Researcher: A loop tyrosine stands out at this site on the SMI1/KNR4 family protein from Hafnia paralvei, the target of a 78-residue minibinder.

The target sequence is: MKMSELGEELLHILKKNGWKENRRVPINIWDGFYIKEGYVPPESLRSFLSHWGGICIPHENYSSSVFGGSDLCLDPLMAPLAYKPDVDEIGRKISKSLFPIGEWGDITIFITSNDEFFCVYDMENIFFLGENFIEALNQIVFRPQKLIKV

The binder starts as: MARSEDDLRGLVLSILRRFVRKGRGEGEIVERNGRRYVRIRINEEIRNYPRPREFIEDDEIEFEIEPEDLDLVRLLLR

Predicted starting complex, target first:
């Protein structure tokens, strides 16, 4: 993600929470987790986590219009919906291969094998967040009440 | 239909992630005869949680922790 693609408010929030343009973190713990759970993580997911993994944005950093004020945490270990048969069931409803990458309050954030982003609270209601992470992050932070139901 | 022990593991981890680690439930590690278990008290919020499987009729779940899951369970119980 390029700094020029971020608005000044989002850039400030991200930097306040440990993000920087050249951020890299080890991913061994998440790679091991995916393999244990039966996932075959694509390289794009590994690349995503090497940059974004471990970033948490407390609800106090969100727009005042964020109903419920829920923390975002990009840690696959914390994803509420991570049991692969259940995740695969969700993925089949939208014809996508889903990988849990974190939580947003009680909601699970997913990335697809095509770097699209979705979120799910229960097994039935699937919401689209964006075609890339910048779109997804803007949706979560600034327009959480306007989720697109799939 | 009855589900496998893997289904129960998935449910237990989901409950730890969503409820217990967030202070909305009680869970602990117990040890008996060299084996470790996570014990979760099923409160009304957990019982009413929309889930793909209907496993919880009891007021408590006790599930044996695989050695490779121990660090994760400890993390979720902090």

How do they meet?

Modeller: That tyrosine, target Tyr83, meets the start of the binder's first helix. The helix continues past target Met78 and Pro80, then presents basic side chains to target Glu103 and Asp106. All structures and outcomes here are computed predictions, untested by experiment. Each trial is compared with the best design so far, the parent sequence.

Researcher: Take D6S+G10R+L11F, in the first helix. Binder Asp6 rests on target Tyr83, Gly10 grazes it, and Leu11 has no regular partner. What is the verdict?

Modeller: Unfavourable; predicted binding falls sharply. Ser6 loses contact, while Arg10 and Phe11 both meet target Tyr83. Binder Asp7 and Ser14 each lose a hydrogen bond, suggesting that the added bulk unseats the helix.

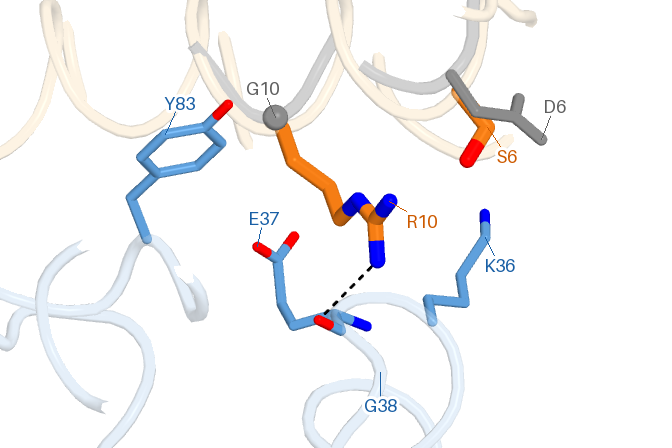
G10R and D6S near target Glu37 and Tyr83, with the old binder overlaid on the new pose, old side chains gray, new ones orange and target residues blue. In every panel, a dashed line is a polar contact in that particular model; only those that persist from model to model count as bonds in the text.

Researcher: Binder Arg9 pairs with target Glu37, and Ser14 hydrogen-bonds to the target's Pro80 backbone. Would D6E+R9E+S14T, which also lengthens Asp6, be a gain or a loss?

Modeller: A large predicted loss, with no reliable placement of the binder. Glu9 may repel target Glu37, though the three swaps cannot be separated.

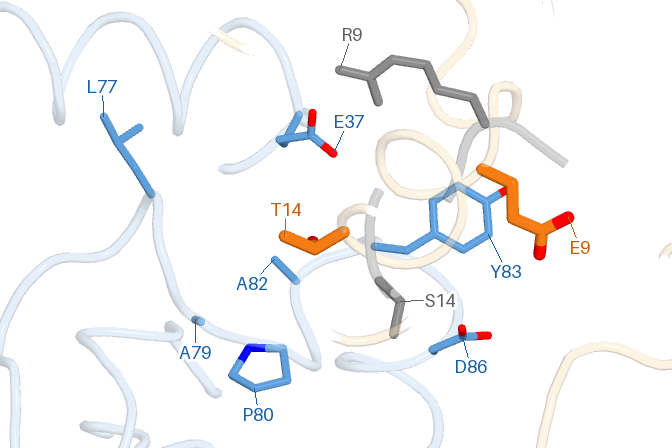
R9E and S14T overlaid on the earlier pose, near target Glu37 and Pro80.

Researcher: Assess L11F+Y49H+L75R. In the binder, Leu11 lacks a partner, loop residue Tyr49 brushes target Leu81, and third-helix Leu75 lies against target Met78.

Modeller: Predicted affinity holds about level. Phe11 reaches target Tyr83, His49 hydrogen-bonds to target Asp122, and Arg75 pairs with target Asp75 while staying against Met78. These additions may offset the contacts that binder Asp6 and Asp7 lose with target Tyr83.

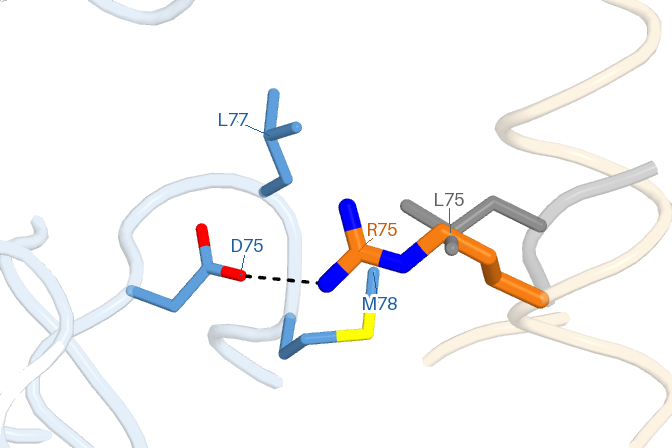
L75R beside target Asp75, Leu77 and Met78.

Researcher: Is Y49H alone, at that light contact with target Leu81, expected to enhance or reduce affinity?

Modeller: It is expected to reduce it greatly. His49 finds no lasting partner, and binder Asp7, Ser14 and Arg17 lose contacts. The tyrosine may help position the binder, a role the accompanying swaps perhaps made up for in the previous trial.

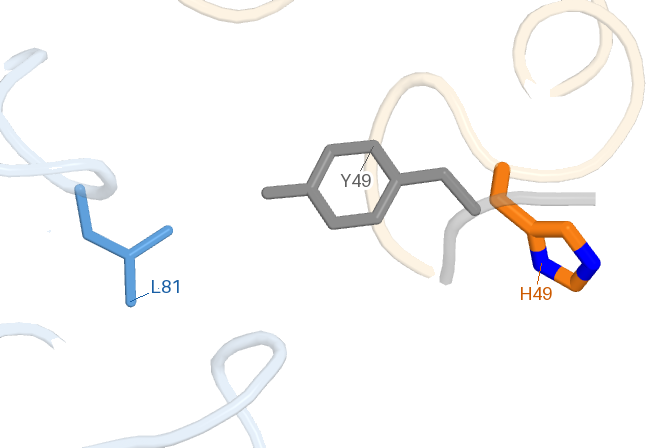
Y49H beside target Leu81.

Researcher: What verdict would you give S4E+R17E+R21Q? Binder Ser4 skims target Tyr83. Both arginines lie against target Met78; Arg17 also bonds to the target's Leu77 backbone, and Arg21 pairs with target Glu103.

Modeller: Strongly unfavourable in the prediction, and the bound arrangement becomes uncertain. Removing two positive charges and adding two negative ones probably suits this acidic surface poorly.

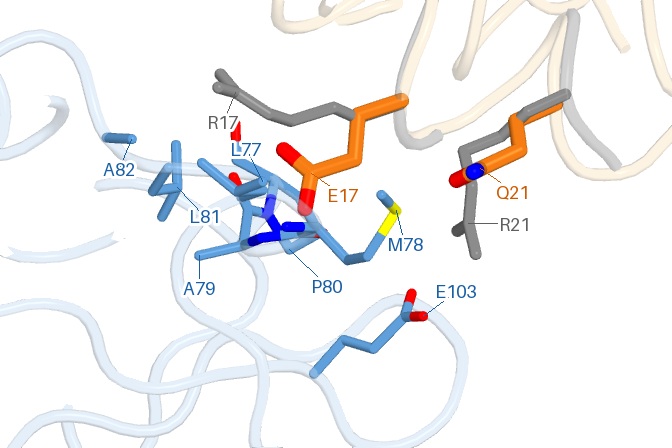
R17E and R21Q overlaid on the earlier pose, near target Leu77, Met78 and Glu103.

Researcher: Binder Arg18 and Arg24 both form salt bridges with target Asp106, and Tyr49 sits by target Leu81. Is R18Y+R24N+Y49F a gain or a loss?

Modeller: A heavy computed loss, leaving no trustworthy pose. Neither tyrosine nor asparagine can replace the charge facing target Asp106, which is a plausible cause, although Y49F may contribute.

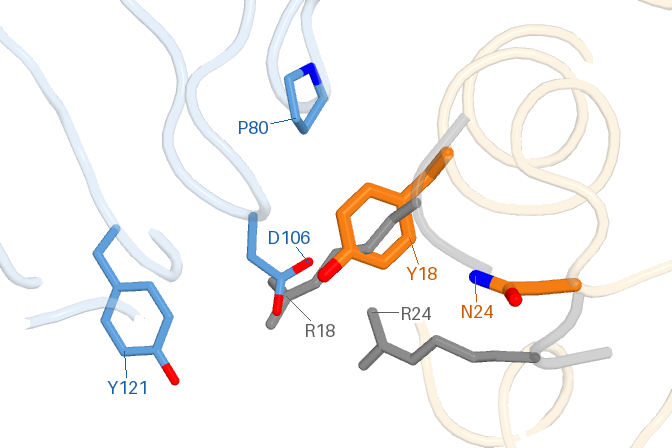
R18Y and R24N with target Pro80, Asp106 and Tyr121.

Researcher: Assess R21Y+R53Q+L72D. Binder Arg21 pairs with target Glu103, loop residue Arg53 with target Asp86, and third-helix Leu72 just reaches target Leu77.

Modeller: It is predicted to lose much affinity, and its contacts cannot be read reliably. Two salt-bridging side chains disappear and an acid replaces a hydrophobic residue, so both charge matching and helix packing could suffer.

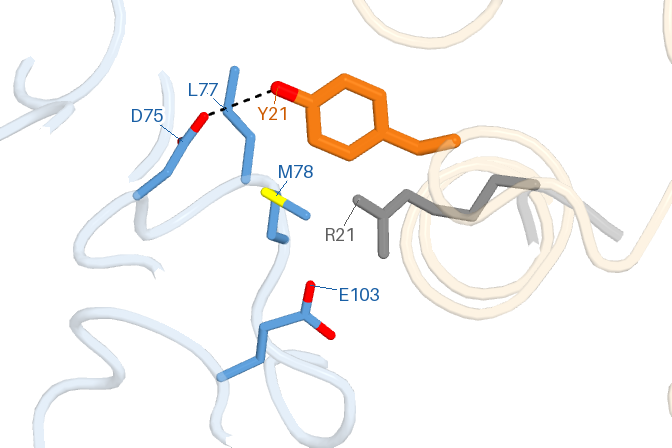
R21Y with target Asp75, Met78 and Glu103.

Researcher: Should D7E+R9Y+R18M enhance or reduce affinity? Binder Asp7 hydrogen-bonds to target Tyr83, while the arginines pair with target Glu37 and Asp106.

Modeller: It is expected to be strongly reducing, with no convincing bound position. Losing charged anchors toward both ends of the first helix may be responsible, and the longer Glu7 may fit less well.

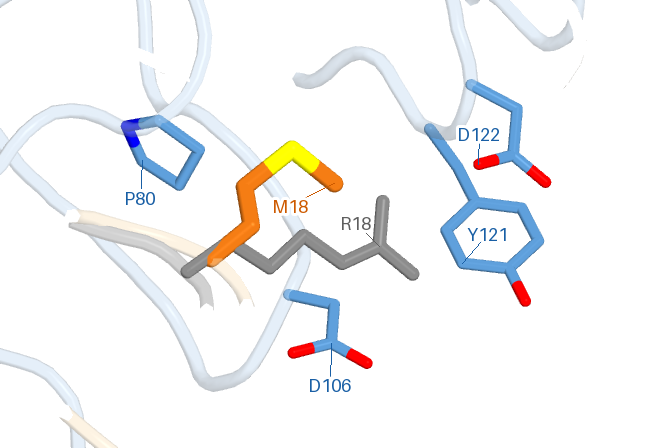
R18M with target Asp106, Tyr121 and Asp122.

Researcher: Binder Ala2, near the amino terminus, makes no consistent contact. Your verdict on A2F?

Modeller: Unfavourable; modelled binding drops steeply. Phe2 finds no partner either. Binder Ser14 loses its bond to target Pro80, and binder Pro52 leaves target Asp86, but the contacts do not show why.

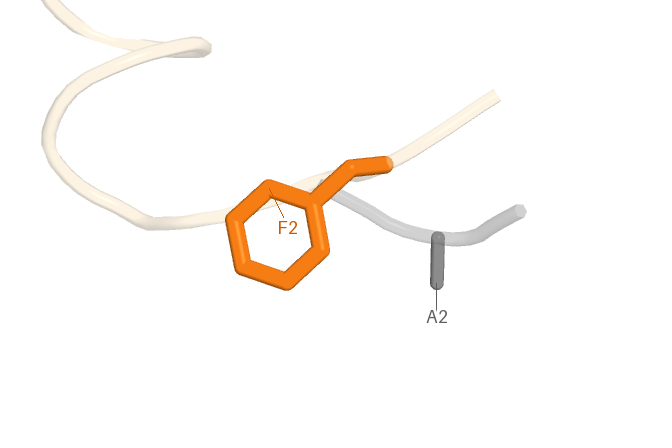
A2F with the old binder overlaid on the new pose and no target residue close enough to draw.

Researcher: Would Y49L, replacing the ring that brushes target Leu81, be a gain or a loss?

Modeller: A predicted loss. Leu49 makes no lasting contact and the binder shifts, bringing its Leu11 and Ser14 against target Tyr83 while Ser14 gives up its hydrogen bond. Hydrophobicity alone seems insufficient to replace this tyrosine.

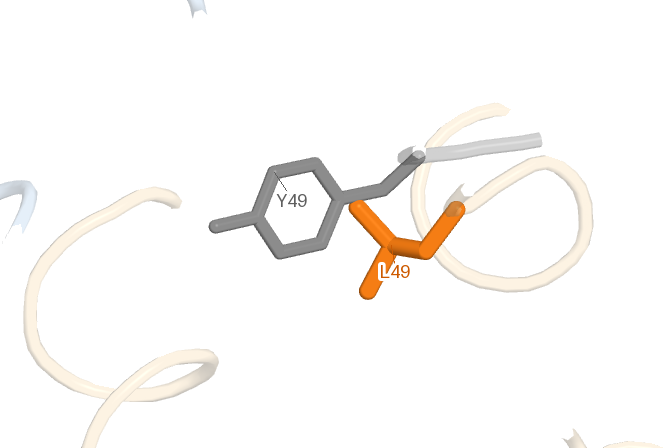
Y49L with the old binder overlaid on the new pose and no target residue in range.

Researcher: Assess G27A, in the binder's first strand, where the glycine does not engage the target.

Modeller: It is predicted to lose a great deal of affinity. Ala27 does not engage it either, so the contacts offer no explanation. The fold may need glycine's small size or backbone freedom here.

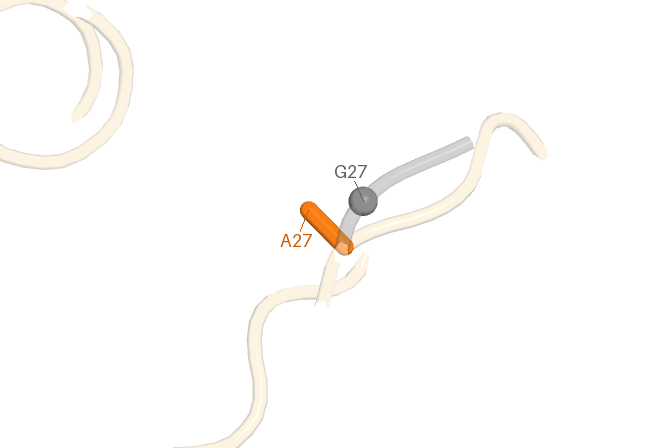
G27A, with no target residue near enough to show.

Researcher: Binder Glu68, in the third helix, lies against target Lys36 and forms a salt bridge with it. Is E68S expected to be enhancing or reducing?

Modeller: It is expected to be enhancing, and E68S enters the parent sequence. Ser68 hydrogen-bonds to target Lys36, while binder Asp69 takes over the salt bridge. The shorter side chain may let both neighbours engage the lysine.

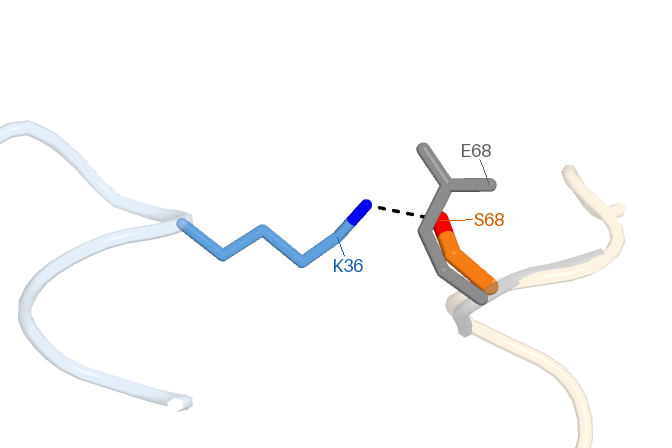
E68S beside target Lys36.

Researcher: Binder Arg18 now rests on target Pro80 and Asp106 and bonds to the backbones of target Asp106 and Tyr121. What is the verdict on R18M alone?

Modeller: Unfavourable; predicted binding goes far down. Met18 touches target Pro80 and Leu81, but its side chain cannot donate those hydrogen bonds, and other first-helix contacts disappear. The position appears to need arginine's charged tip as well as its length.

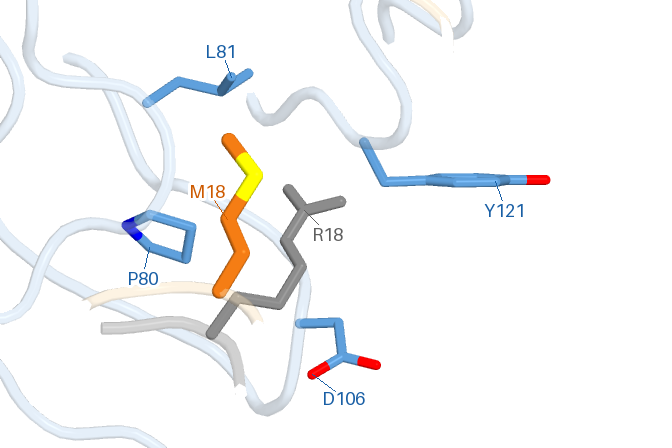
R18M among target Pro80, Leu81, Asp106 and Tyr121.

Researcher: Would G10R+L11F+Y49H be a gain or a loss? Binder Gly10 and Tyr49 only graze target Tyr83 and Leu81, respectively, and Leu11 has no partner.

Modeller: A large modelled loss. Arg10 reaches target Lys36, Glu37 and Tyr83, Phe11 also meets that tyrosine, and His49 skims target Asp86. The pose moves, and binder Asp6 and Asp7 lose backbone hydrogen bonds with target Tyr83. As in the first trial, the new bulk may displace a better arrangement.

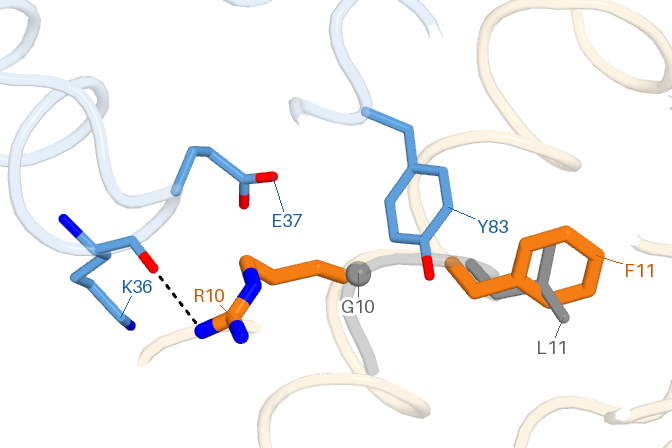
G10R and L11F near target Lys36, Glu37 and Tyr83, with the old binder overlaid on the new pose.

Researcher: Assess L11F by itself, at that same unengaged leucine.

Modeller: Likely neither gain nor loss; computed affinity holds, and the parent sequence stays. Phe11 has no steady partner. Binder Arg18 gains salt bridges with target Asp106 and Asp122 while binder Pro52 loses contacts, perhaps an even trade. This tolerance casts suspicion on G10R in the earlier combinations, without isolating it.

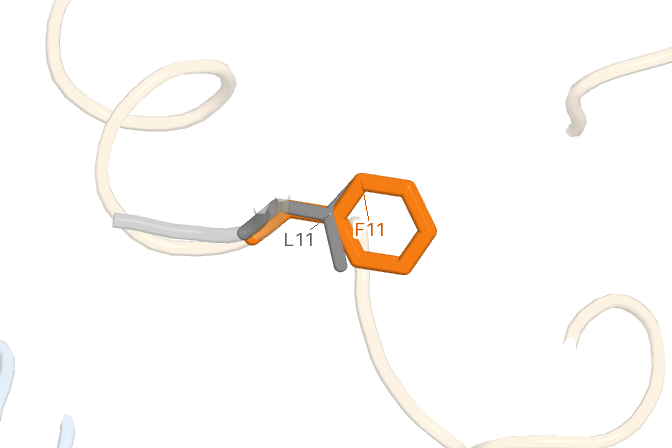
L11F, with no target residue close enough to appear.

Researcher: Binder Phe63, in the third strand, has no regular target contact. Is F63V expected to enhance or reduce affinity?

Modeller: It is expected to reduce it severely. Val63 also stays clear, and binder Asp6 no longer rests on target Tyr83. That hardly explains the size of the drop; a smaller side chain might leave the binder's core underfilled.

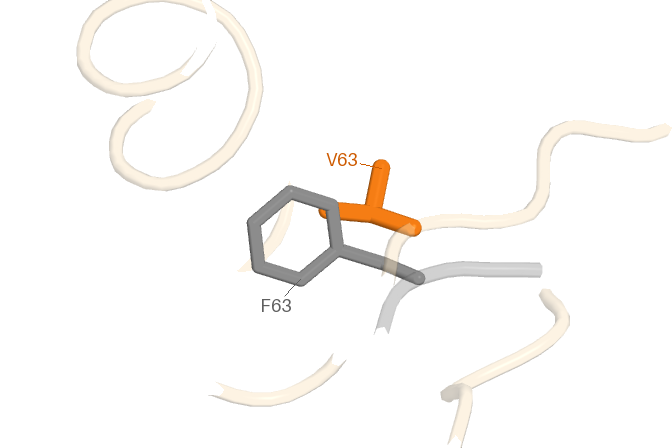
F63V, with no target residue within drawing range.

Researcher: Your verdict on E60D+E66D+S68E? Binder Glu60, in a strand, and Glu66, in a loop, lack target partners, while Ser68 bonds to target Lys36.

Modeller: Very unfavourable for predicted binding. Neither aspartate engages the target, Glu68 merely leans on target Lys36, and binder Asp7 loses its packing against target Tyr83. Undoing E68S probably contributes, though the shortened acids may too.

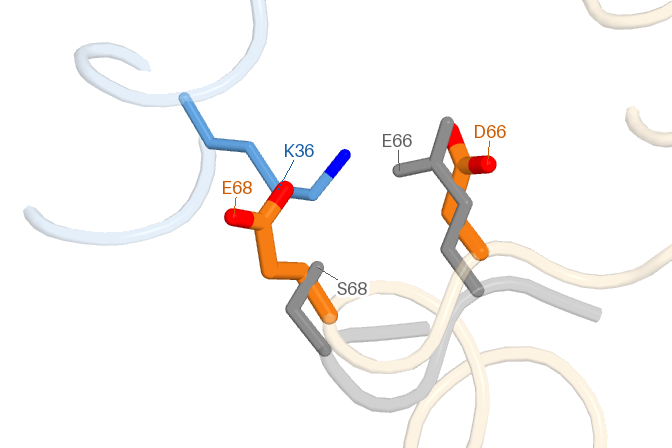
S68E and E66D, with target Lys36.

Researcher: With Ser68 in place and Tyr49 still brushing target Leu81, would Y49H be a gain or a loss?

Modeller: A predicted loss. His49 has no lasting contact. Binder Asp6 gains a hydrogen bond to target Tyr83, but binder Asp7 and Ser14 each lose one, again suggesting that Tyr49 supports the interface indirectly.

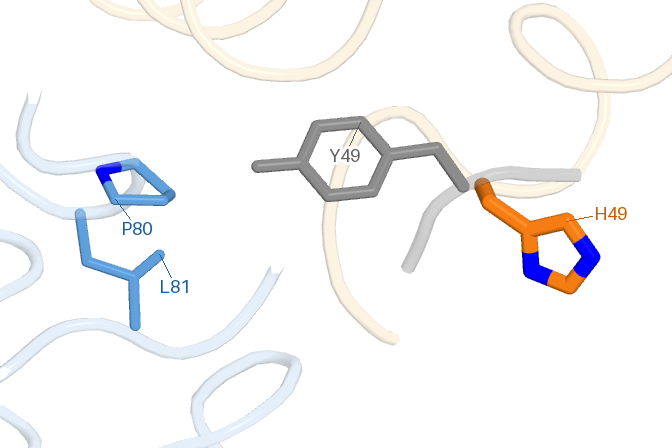
Y49H near target Pro80 and Leu81.

Researcher: Assess A2F+S14Y+E66D. Binder Ala2 and Glu66 have no regular partners, and Ser14 bonds to the target's Pro80 backbone.

Modeller: It is predicted to gain affinity, so all three swaps enter the parent sequence. Tyr14 lies against target Pro80 and Leu81, while Phe2 and Asp66 remain unengaged. Binder Arg18 gains salt bridges with target Asp106 and Asp122, and binder Tyr49 meets the latter. A ring covering nonpolar side chains may outweigh serine's hydrogen bond, but no variant isolates S14Y.

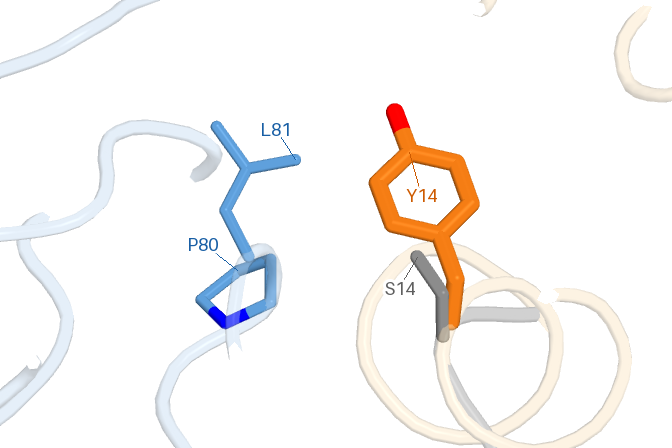
S14Y beside target Pro80 and Leu81.

Researcher: Which design is best overall?

Modeller: The one carrying A2F+S14Y+E66D+E68S, which has a confidently modelled interface and is predicted to bind better than the start.

Its sequence is: MFRSEDDLRGLVLYILRRFVRKGRGEGEIVERNGRRYVRIRINEEIRNYPRPREFIEDDEIEFEIDPSDLDLVRLLLR

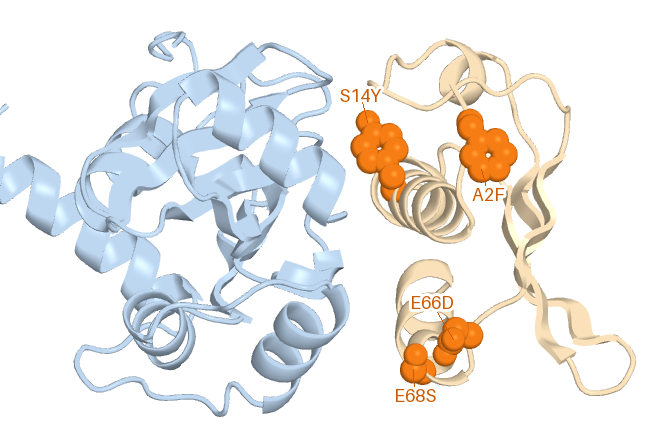
The whole final complex, with the target pale blue, the binder pale orange and side chains that differ from the start as orange spheres.

Researcher: What does this target want from a binder?

Modeller: The predictions favour a first helix that follows the target's surface from Tyr83 to its acidic patch. Binder Asp6 and Asp7 hydrogen-bond to that tyrosine, and binder Arg9 pairs with target Glu37. Binder Arg17 bonds to the target backbone and, with binder Arg21, Leu75 and Leu76, surrounds target Met78. An aromatic ring at binder position 14 appears to suit target Pro80 and Leu81, although it arrives with other swaps.

They also favour positive side chains at binder positions 18, 21, 22 and 24, facing target Glu103, Asp106 and Asp122, and at 53, facing target Asp86 and Glu89. The evidence is most direct for Arg18. Target Lys36 is better served by a small polar serine at binder position 68, beside Asp69, than by glutamate.

The predictions discourage combinations that strip those positive charges or crowd binder position 10. They also favour keeping binder Gly27, Tyr49 and Phe63, where single swaps lower predicted binding despite little or no direct contact with the target.